The target is a DUF86 domain-containing protein from Actinomycetes.

Target sequence: MRRDAVFLADIVLSADKVAAYLQGLSREHFGADELRQDAVIRHLSLIGEAASSISEETRAQRPDIPWRLVRGMRNMLIHQYFDVDLDIVYNTATINVPVLAEQAIEFLDILDPELGEKLRGRDARADHSE

Starting binder: MARFRFAGLSRSARRRLGRRRARQFLAWMTQFYEFFQRARKNGENGEEIEELLEEFEEQVRRYLRYYREAQ

Co-folded model of the target and the binder:
Amino acid sequence: MRRDAVFLADIVLSADKVAAYLQGLSREHFGADELRQDAVIRHLSLIGEAASSISEETRAQRPDIPWRLVRGMRNMLIHQYFDVDLDIVYNTATINVPVLAEQAIEFLDILDPELGEKLRGRDARADHSE
Amino acid sequence: MARFRFAGLSRSARRRLGRRRARQFLAWMTQFYEFFQRARKNGENGEEIEELLEEFEEQVRRYLRYYREAQ
Repeated sequence: MRRDAVFLADIVLSADKVAAYLQGLSREHFGADELRQDAVIRHLSLIGEAASSISEETRAQRPDIPWRLVRGMRNMLIHQYFDVDLDIVYNTATINVPVLAEQAIEFLDILDPELGEKLRGRDARADHSE
Repeated sequence: MARFRFAGLSRSARRRLGRRRARQFLAWMTQFYEFFQRARKNGENGEEIEELLEEFEEQVRRYLRYYREAQ
């Protein structure tokens, strides 16, 4: 089975998809676009699954990431026999997913620096304020 | 937590790191709040809510310790 670093990479890649689907999209337009709603919800579920698959020993290295909250996102999506709260979906996707991706790539750089560099190398651009 | 200590950083780098850490913390605190409100409205599992509250409290304590050490 793949190691925890691969699960962190999966989080980053799904976060990229979410960002792409929502680029420039207002909450109002998101609410009218069922295809994008479904795509975003699918990737939020994939993020929660990847986070749940990371071992407890690995998660304990970054306790500042709220791992139980992140897993809770997946459980909310799995219980979608009730109306999905699109405000929570939109806010999670636009606010929390980018923060999680930032933390995940930082953690990946520690666990598997080669894989972390490969993911960042995709964009090549860096914020020079660093 | 120890990875965010300011040893060896310039003053401007310390400020940028501090702002990033504050933004990350605030984003997660807001998400905790939204989950608590949703769970109360829907009558969600009480045990799961209590565990999220414990995680929320732990995250607040970690951030306050970090902030005090950064001063």

Every structure and every effect on binding described here comes from computation rather than experiment.

## Mutant 1

Problem: What do p.Gln31Lys in binder helix 1 and p.Glu48Tyr in helix 2 do together?

Solution: The mutant comes out far behind the starting binder in the prediction, with no reliable pose. Gln31 originally rests against target Leu69 and Asn96 and hydrogen-bonds to Thr92, while Glu48 only grazes the target. A charge beside Leu69 may be costly, but either mutation could be responsible.

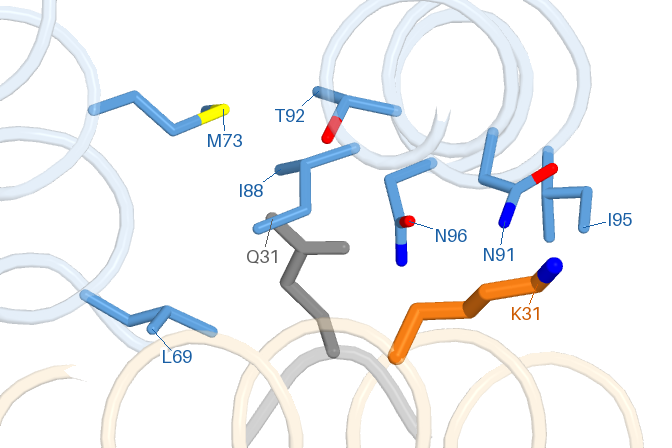
p.Gln31Lys overlaid on the earlier pose near target Leu69, Thr92 and Asn96, with the old side chain gray, the new one orange and target residues blue. These views use one predicted model apiece and draw its polar contacts as dashes; a bond that most other predictions lack is treated as absent in the text.

## Mutant 2

Problem: How does p.Glu55Phe, in helix 2, fare?

Solution: It is predicted to bind much more weakly. Glu55 lies against target Pro66 and Arg68 and hydrogen-bonds to the backbone of Trp67, Arg68 and Leu69. A rigid ring cannot make those bonds and may fit poorly, though no dependable pose emerges to show this.

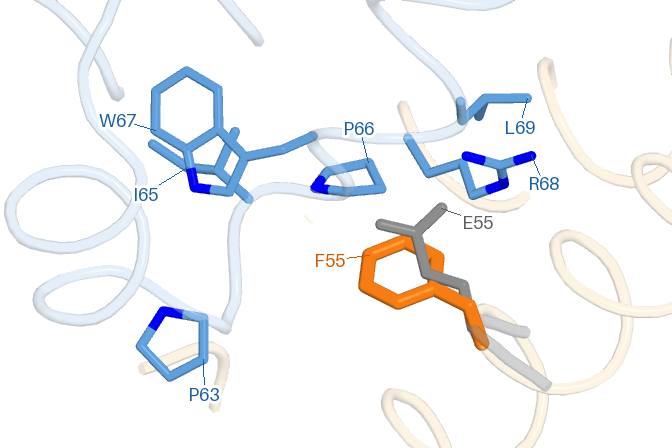
p.Glu55Phe overlaid near target Pro66, Trp67, Arg68 and Leu69.

## Mutant 3

Problem: What follows from p.Phe32Leu in helix 1 with p.Gln59Asn in helix 2?

Solution: The prediction puts the pair far behind and leaves its placement uncertain. Phe32 normally covers target Pro66 and Leu69, and Gln59 hydrogen-bonds to the backbone of target Pro63. Both replacements are smaller, so either might fall short of its partners.

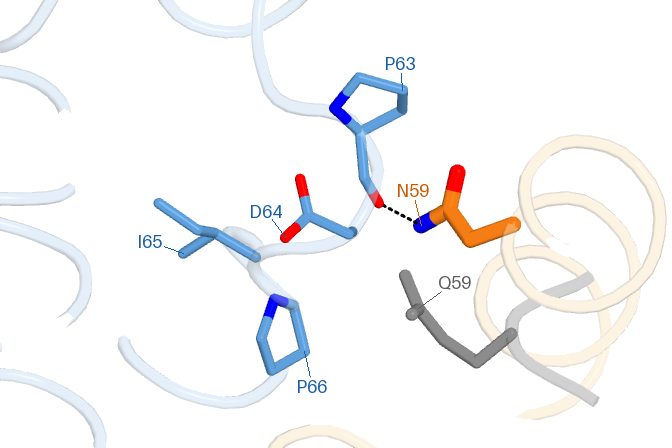
p.Gln59Asn with target Pro63, Asp64 and Pro66.

## Mutant 4

Problem: What happens with p.Phe32His?

Solution: Predicted binding is much weaker, with no trustworthy pose. Histidine keeps a flat ring, but a smaller, polar one, which probably suits nonpolar target Pro66 and Leu69 less well.

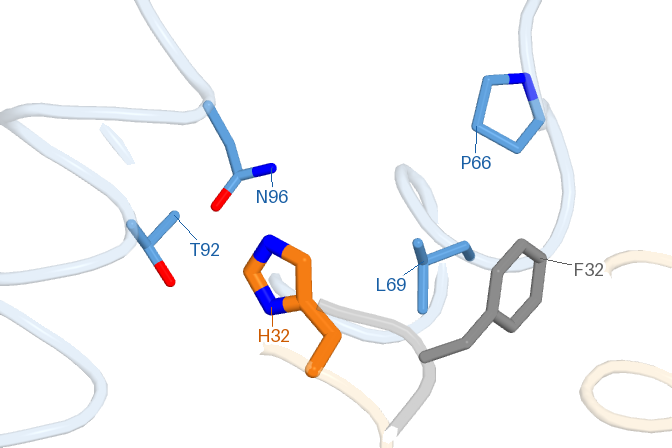
p.Phe32His overlaid near target Pro66 and Leu69.

## Mutant 5

Problem: And p.Phe32Met?

Solution: This too comes out far behind in the prediction, without a settled pose. Methionine is nonpolar but flexible, which suggests that target Pro66 and Leu69 favor phenylalanine's shape as well as its hydrophobicity.

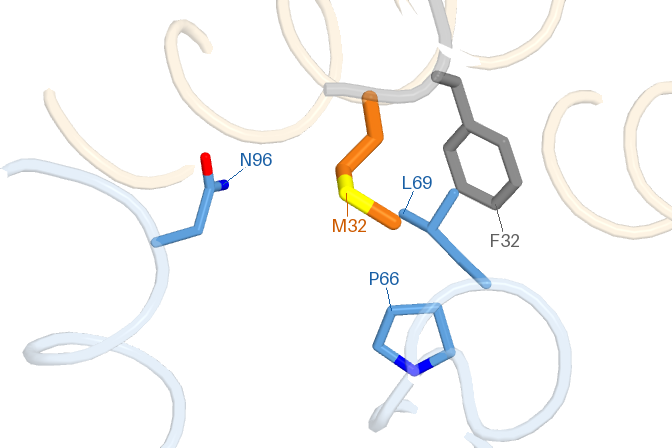
p.Phe32Met overlaid near target Pro66 and Leu69.

## Mutant 6

Problem: What is the effect of p.Phe35Trp in helix 1 with p.Glu48Trp?

Solution: The mutant is predicted to bind far more weakly and cannot be placed with confidence. Phe35 sits among target Leu69, Met73, Met76 and Ile88. Tryptophan may overfill that nonpolar patch, although the new bulk at binder position 48 could also be responsible.

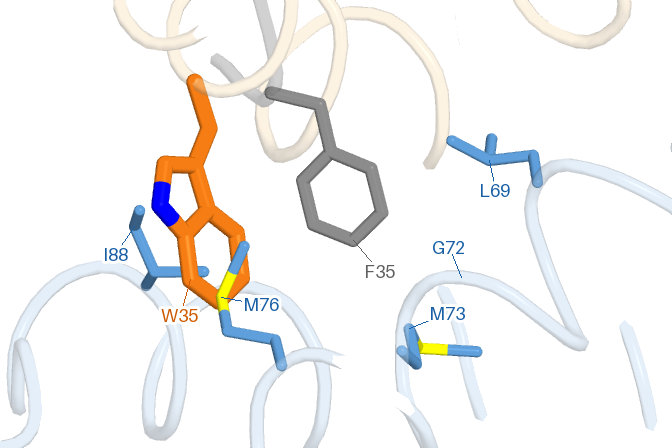
p.Phe35Trp overlaid near target Leu69, Met73, Met76 and Ile88.

## Mutant 7

Problem: How does p.Gln24Ala, in helix 1, compare?

Solution: It falls far behind in the prediction, and its pose is unresolved. Gln24 touches target Val99 and Gln103 and hydrogen-bonds to Glu102. Alanine probably lacks both the reach and the polar group for this role.

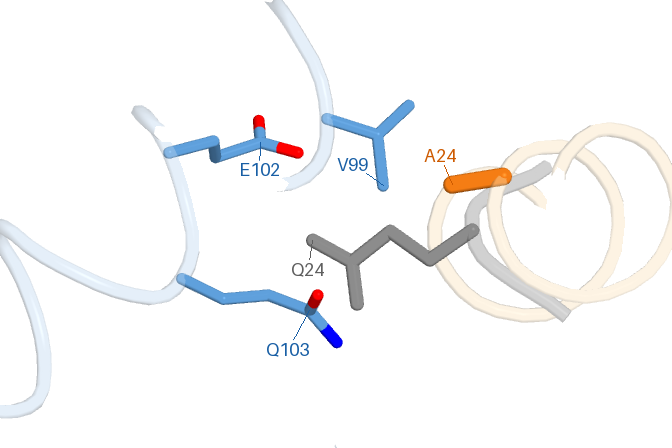
p.Gln24Ala overlaid near target Val99, Glu102 and Gln103.

## Mutant 8

Problem: What do p.Arg16Met and p.Arg38Tyr, both in helix 1, change?

Solution: The pair is predicted to bind much more weakly. Position 16 makes no lasting target contact with either side chain. Arg38 forms a salt bridge with target Asp85, hydrogen-bonds to the Asp83 backbone and touches Met76 and Ile88, whereas Tyr38 only leans on Asp85 and Ile88. Losing those polar links is a plausible cause, though it is not isolated.

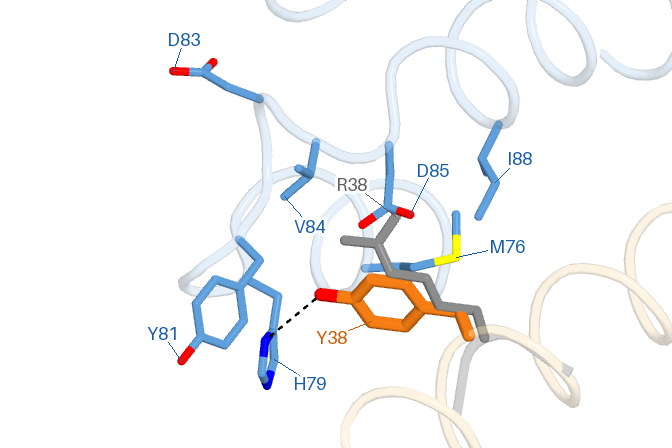
p.Arg38Tyr with target Met76, Asp83, Asp85 and Ile88.

## Mutant 9

Problem: What comes of p.Arg20Lys with p.Ala27Ser, both in helix 1?

Solution: The prediction places this mutant far behind, with no convincing pose. Arg20 lies against target Glu102, and Ala27 has a backbone hydrogen bond with target Asn96. Both mutations are conservative, and the contacts do not explain so large a drop.

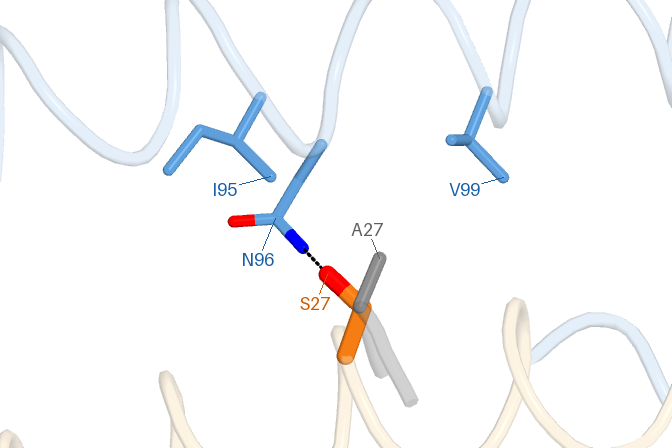
p.Ala27Ser with target Ile95, Asn96 and Val99.

## Mutant 10

Problem: How does p.Gln24Val fare alongside p.Arg62Trp in helix 2?

Solution: Together they are predicted to bind more weakly. Val24 keeps target Val99 but loses Gln103 and the hydrogen bond to Glu102. Binder Trp62 touches target Pro63, as the arginine does, and adds Asp64. As with alanine, a short nonpolar residue at 24 may be the weakness, though the two mutations are not separated.

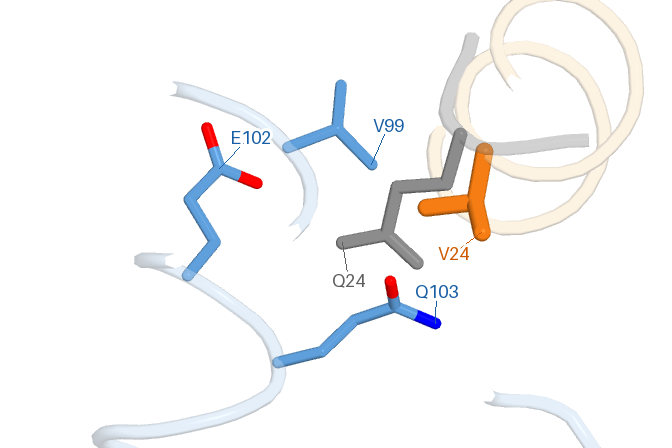
p.Gln24Val with target Val99, Glu102 and Gln103.

## Mutant 11

Problem: What happens when p.Arg16Leu accompanies p.Gln59Arg?

Solution: This mutant comes out far behind in the prediction, so the starting binder remains the working design. Position 16 still has no stable target contact. Arg59 touches target Pro63 but gives up glutamine's backbone hydrogen bond and its contact with Asp64. The binder shifts, and Glu55 loses its bond to the target Trp67 backbone, suggesting that Gln59 helps position helix 2.

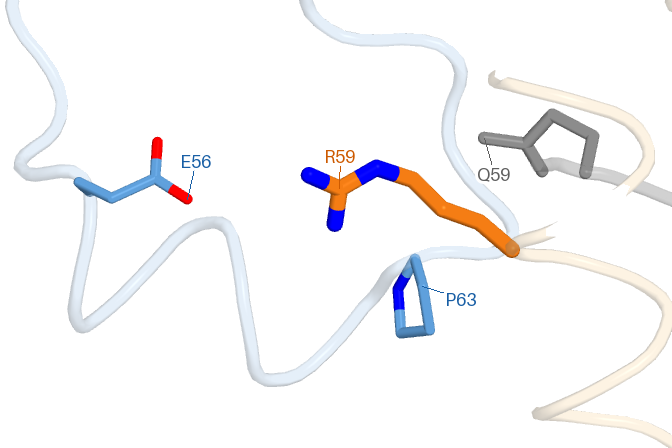
p.Gln59Arg near target Glu56 and Pro63, with the old binder laid onto the new pose.

## Mutant 12

Problem: What does p.Phe35Leu do?

Solution: It is predicted to bind more tightly and becomes the working design. Leu35 keeps target Met76 and Ile88 while releasing Leu69 and Met73. Elsewhere, binder Arg38 gains a hydrogen bond to the target Met76 backbone, Gln24 gains one to target Glu106, and Met1 reaches target Pro63. The smaller nonpolar side chain may let helix 1 settle more favorably.

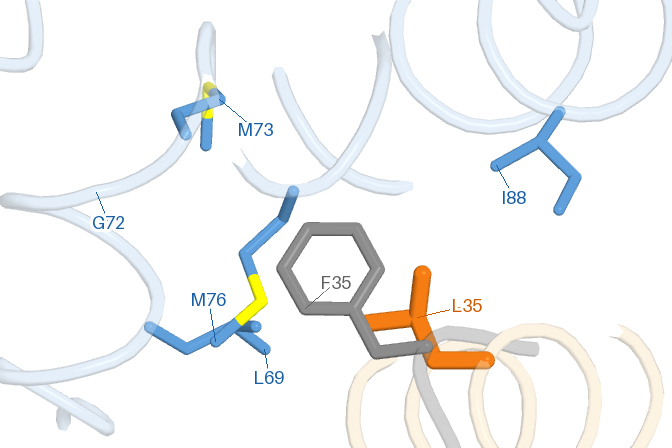
p.Phe35Leu with target Leu69, Met73, Met76 and Ile88.

## Mutant 13

Problem: With Leu35 in place, what do p.Glu44Ala in the connecting loop and p.Gln59Ser do?

Solution: They come out far behind the working design in the prediction. Ala44 loses glutamate's hydrogen bond and contact with target His79. The binder moves, and Ser59 meets target Leu69 instead of Pro63, Asp64 and Pro66. Each mutation removes a hydrogen bond, so either could matter.

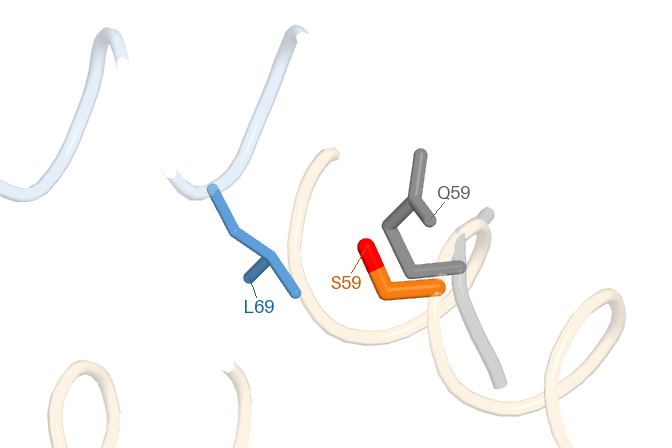
p.Gln59Ser near target Leu69, with the old binder laid onto the new pose.

## Mutant 14

Problem: How does p.Glu55Met affect the working design?

Solution: Much weaker binding is predicted. Met55 touches only target Arg68, losing Pro66 and the backbone hydrogen bonds to Trp67, Arg68 and Leu69. The pose shifts, and binder Gln31 leaves target Leu69. In this setting, methionine apparently offers too little to replace glutamate's anchoring.

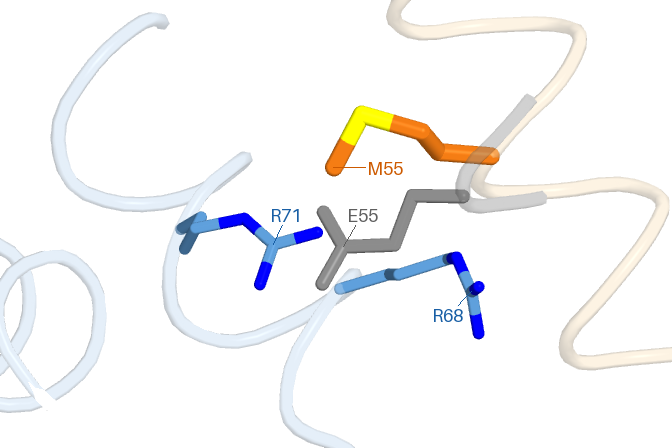
p.Glu55Met near target Arg68 and Arg71, with the old binder laid onto the new pose.

## Mutant 15

Problem: What if p.Gln31Leu and p.Glu55Met are made together?

Solution: The pair comes out ahead in the prediction, and both mutations join Leu35 in the working design. Leu31 gives up the hydrogen bond to target Thr92 but keeps Leu69 and Asn96. Met55, still without backbone bonds, now lies against target Arg68, Leu69 and Met76, and binder Glu51 gains a salt bridge with Arg68.

Only Leu31 distinguishes this mutant from the previous one, so the effect of Met55 depends on its surroundings. The two may form a shared nonpolar surface around target Leu69. Leu31 is not tested alone.

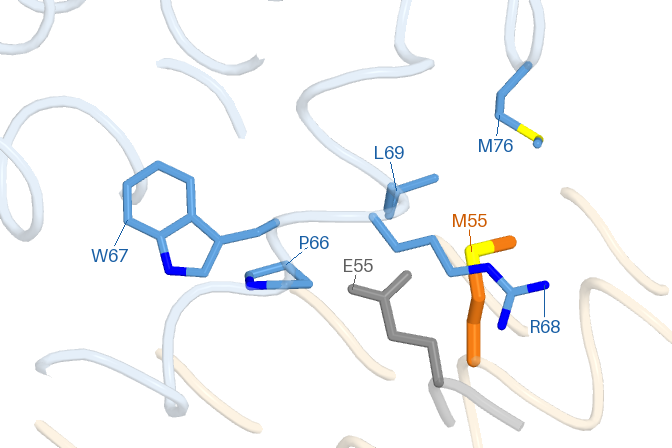
p.Glu55Met with target Arg68, Leu69 and Met76.

## Mutant 16

Problem: What does p.Phe32Arg do in this working design?

Solution: It is predicted to bind far more weakly, with no reliable pose, and is not kept. A flexible, charged side chain probably makes a poor substitute for the ring against target Pro66 and Leu69.

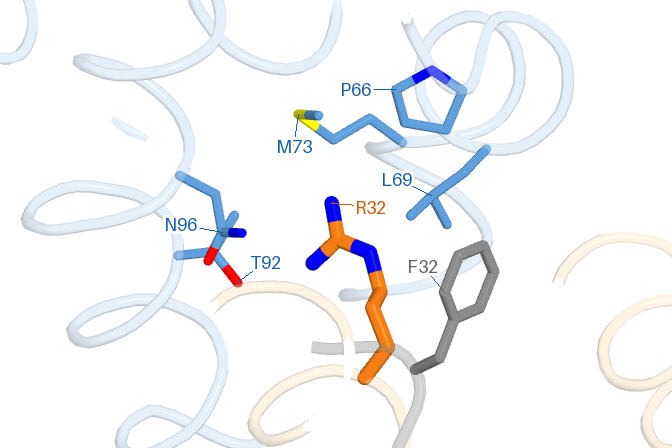
p.Phe32Arg overlaid near target Pro66 and Leu69.

## What the predictions favor

The best design overall is mutant 15, carrying p.Gln31Leu, p.Phe35Leu and p.Glu55Met. It comes out far ahead of the starting binder in the prediction, with a confidently modelled interface.

Final binder: MARFRFAGLSRSARRRLGRRRARQFLAWMTLFYELFQRARKNGENGEEIEELLEMFEEQVRRYLRYYREAQ

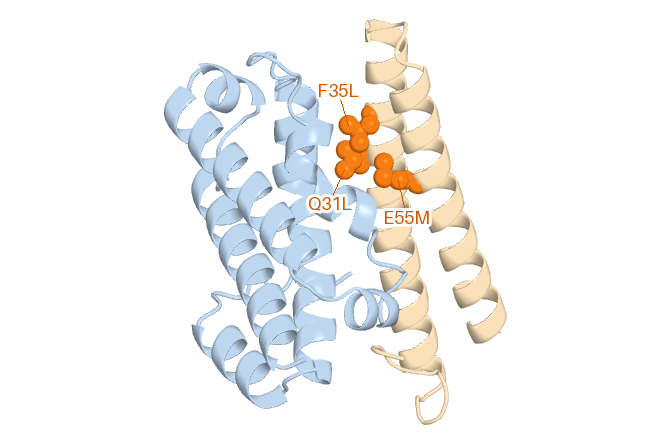
The final complex, with the target pale blue, the binder pale orange and the side chains that differ from the start as orange spheres.

The predictions favor a nonpolar center around target Leu69. Binder Trp28, never mutated, spans target Pro66, Leu69, Val70, Met73, Val99 and Leu100, with Phe32 beside it. Leucine suits position 35, against target Met76 and Ile88, and Leu31 with Met55 is favored as a pair.

Around that center, they favor long polar side chains. Binder Arg20, Arg23 and Gln24 meet target Glu102, Gln103 and Glu106. Binder Arg38 and Gln59 hydrogen-bond to the target backbone, and binder Glu51 and Glu54 form salt bridges with target Arg68.

They discourage replacing Phe32, shortening Gln24, and putting phenylalanine at 55, or methionine there without Leu31. Lys31, Trp35, Tyr38 and replacements of Gln59 also look unfavorable, though each appears only alongside another mutation.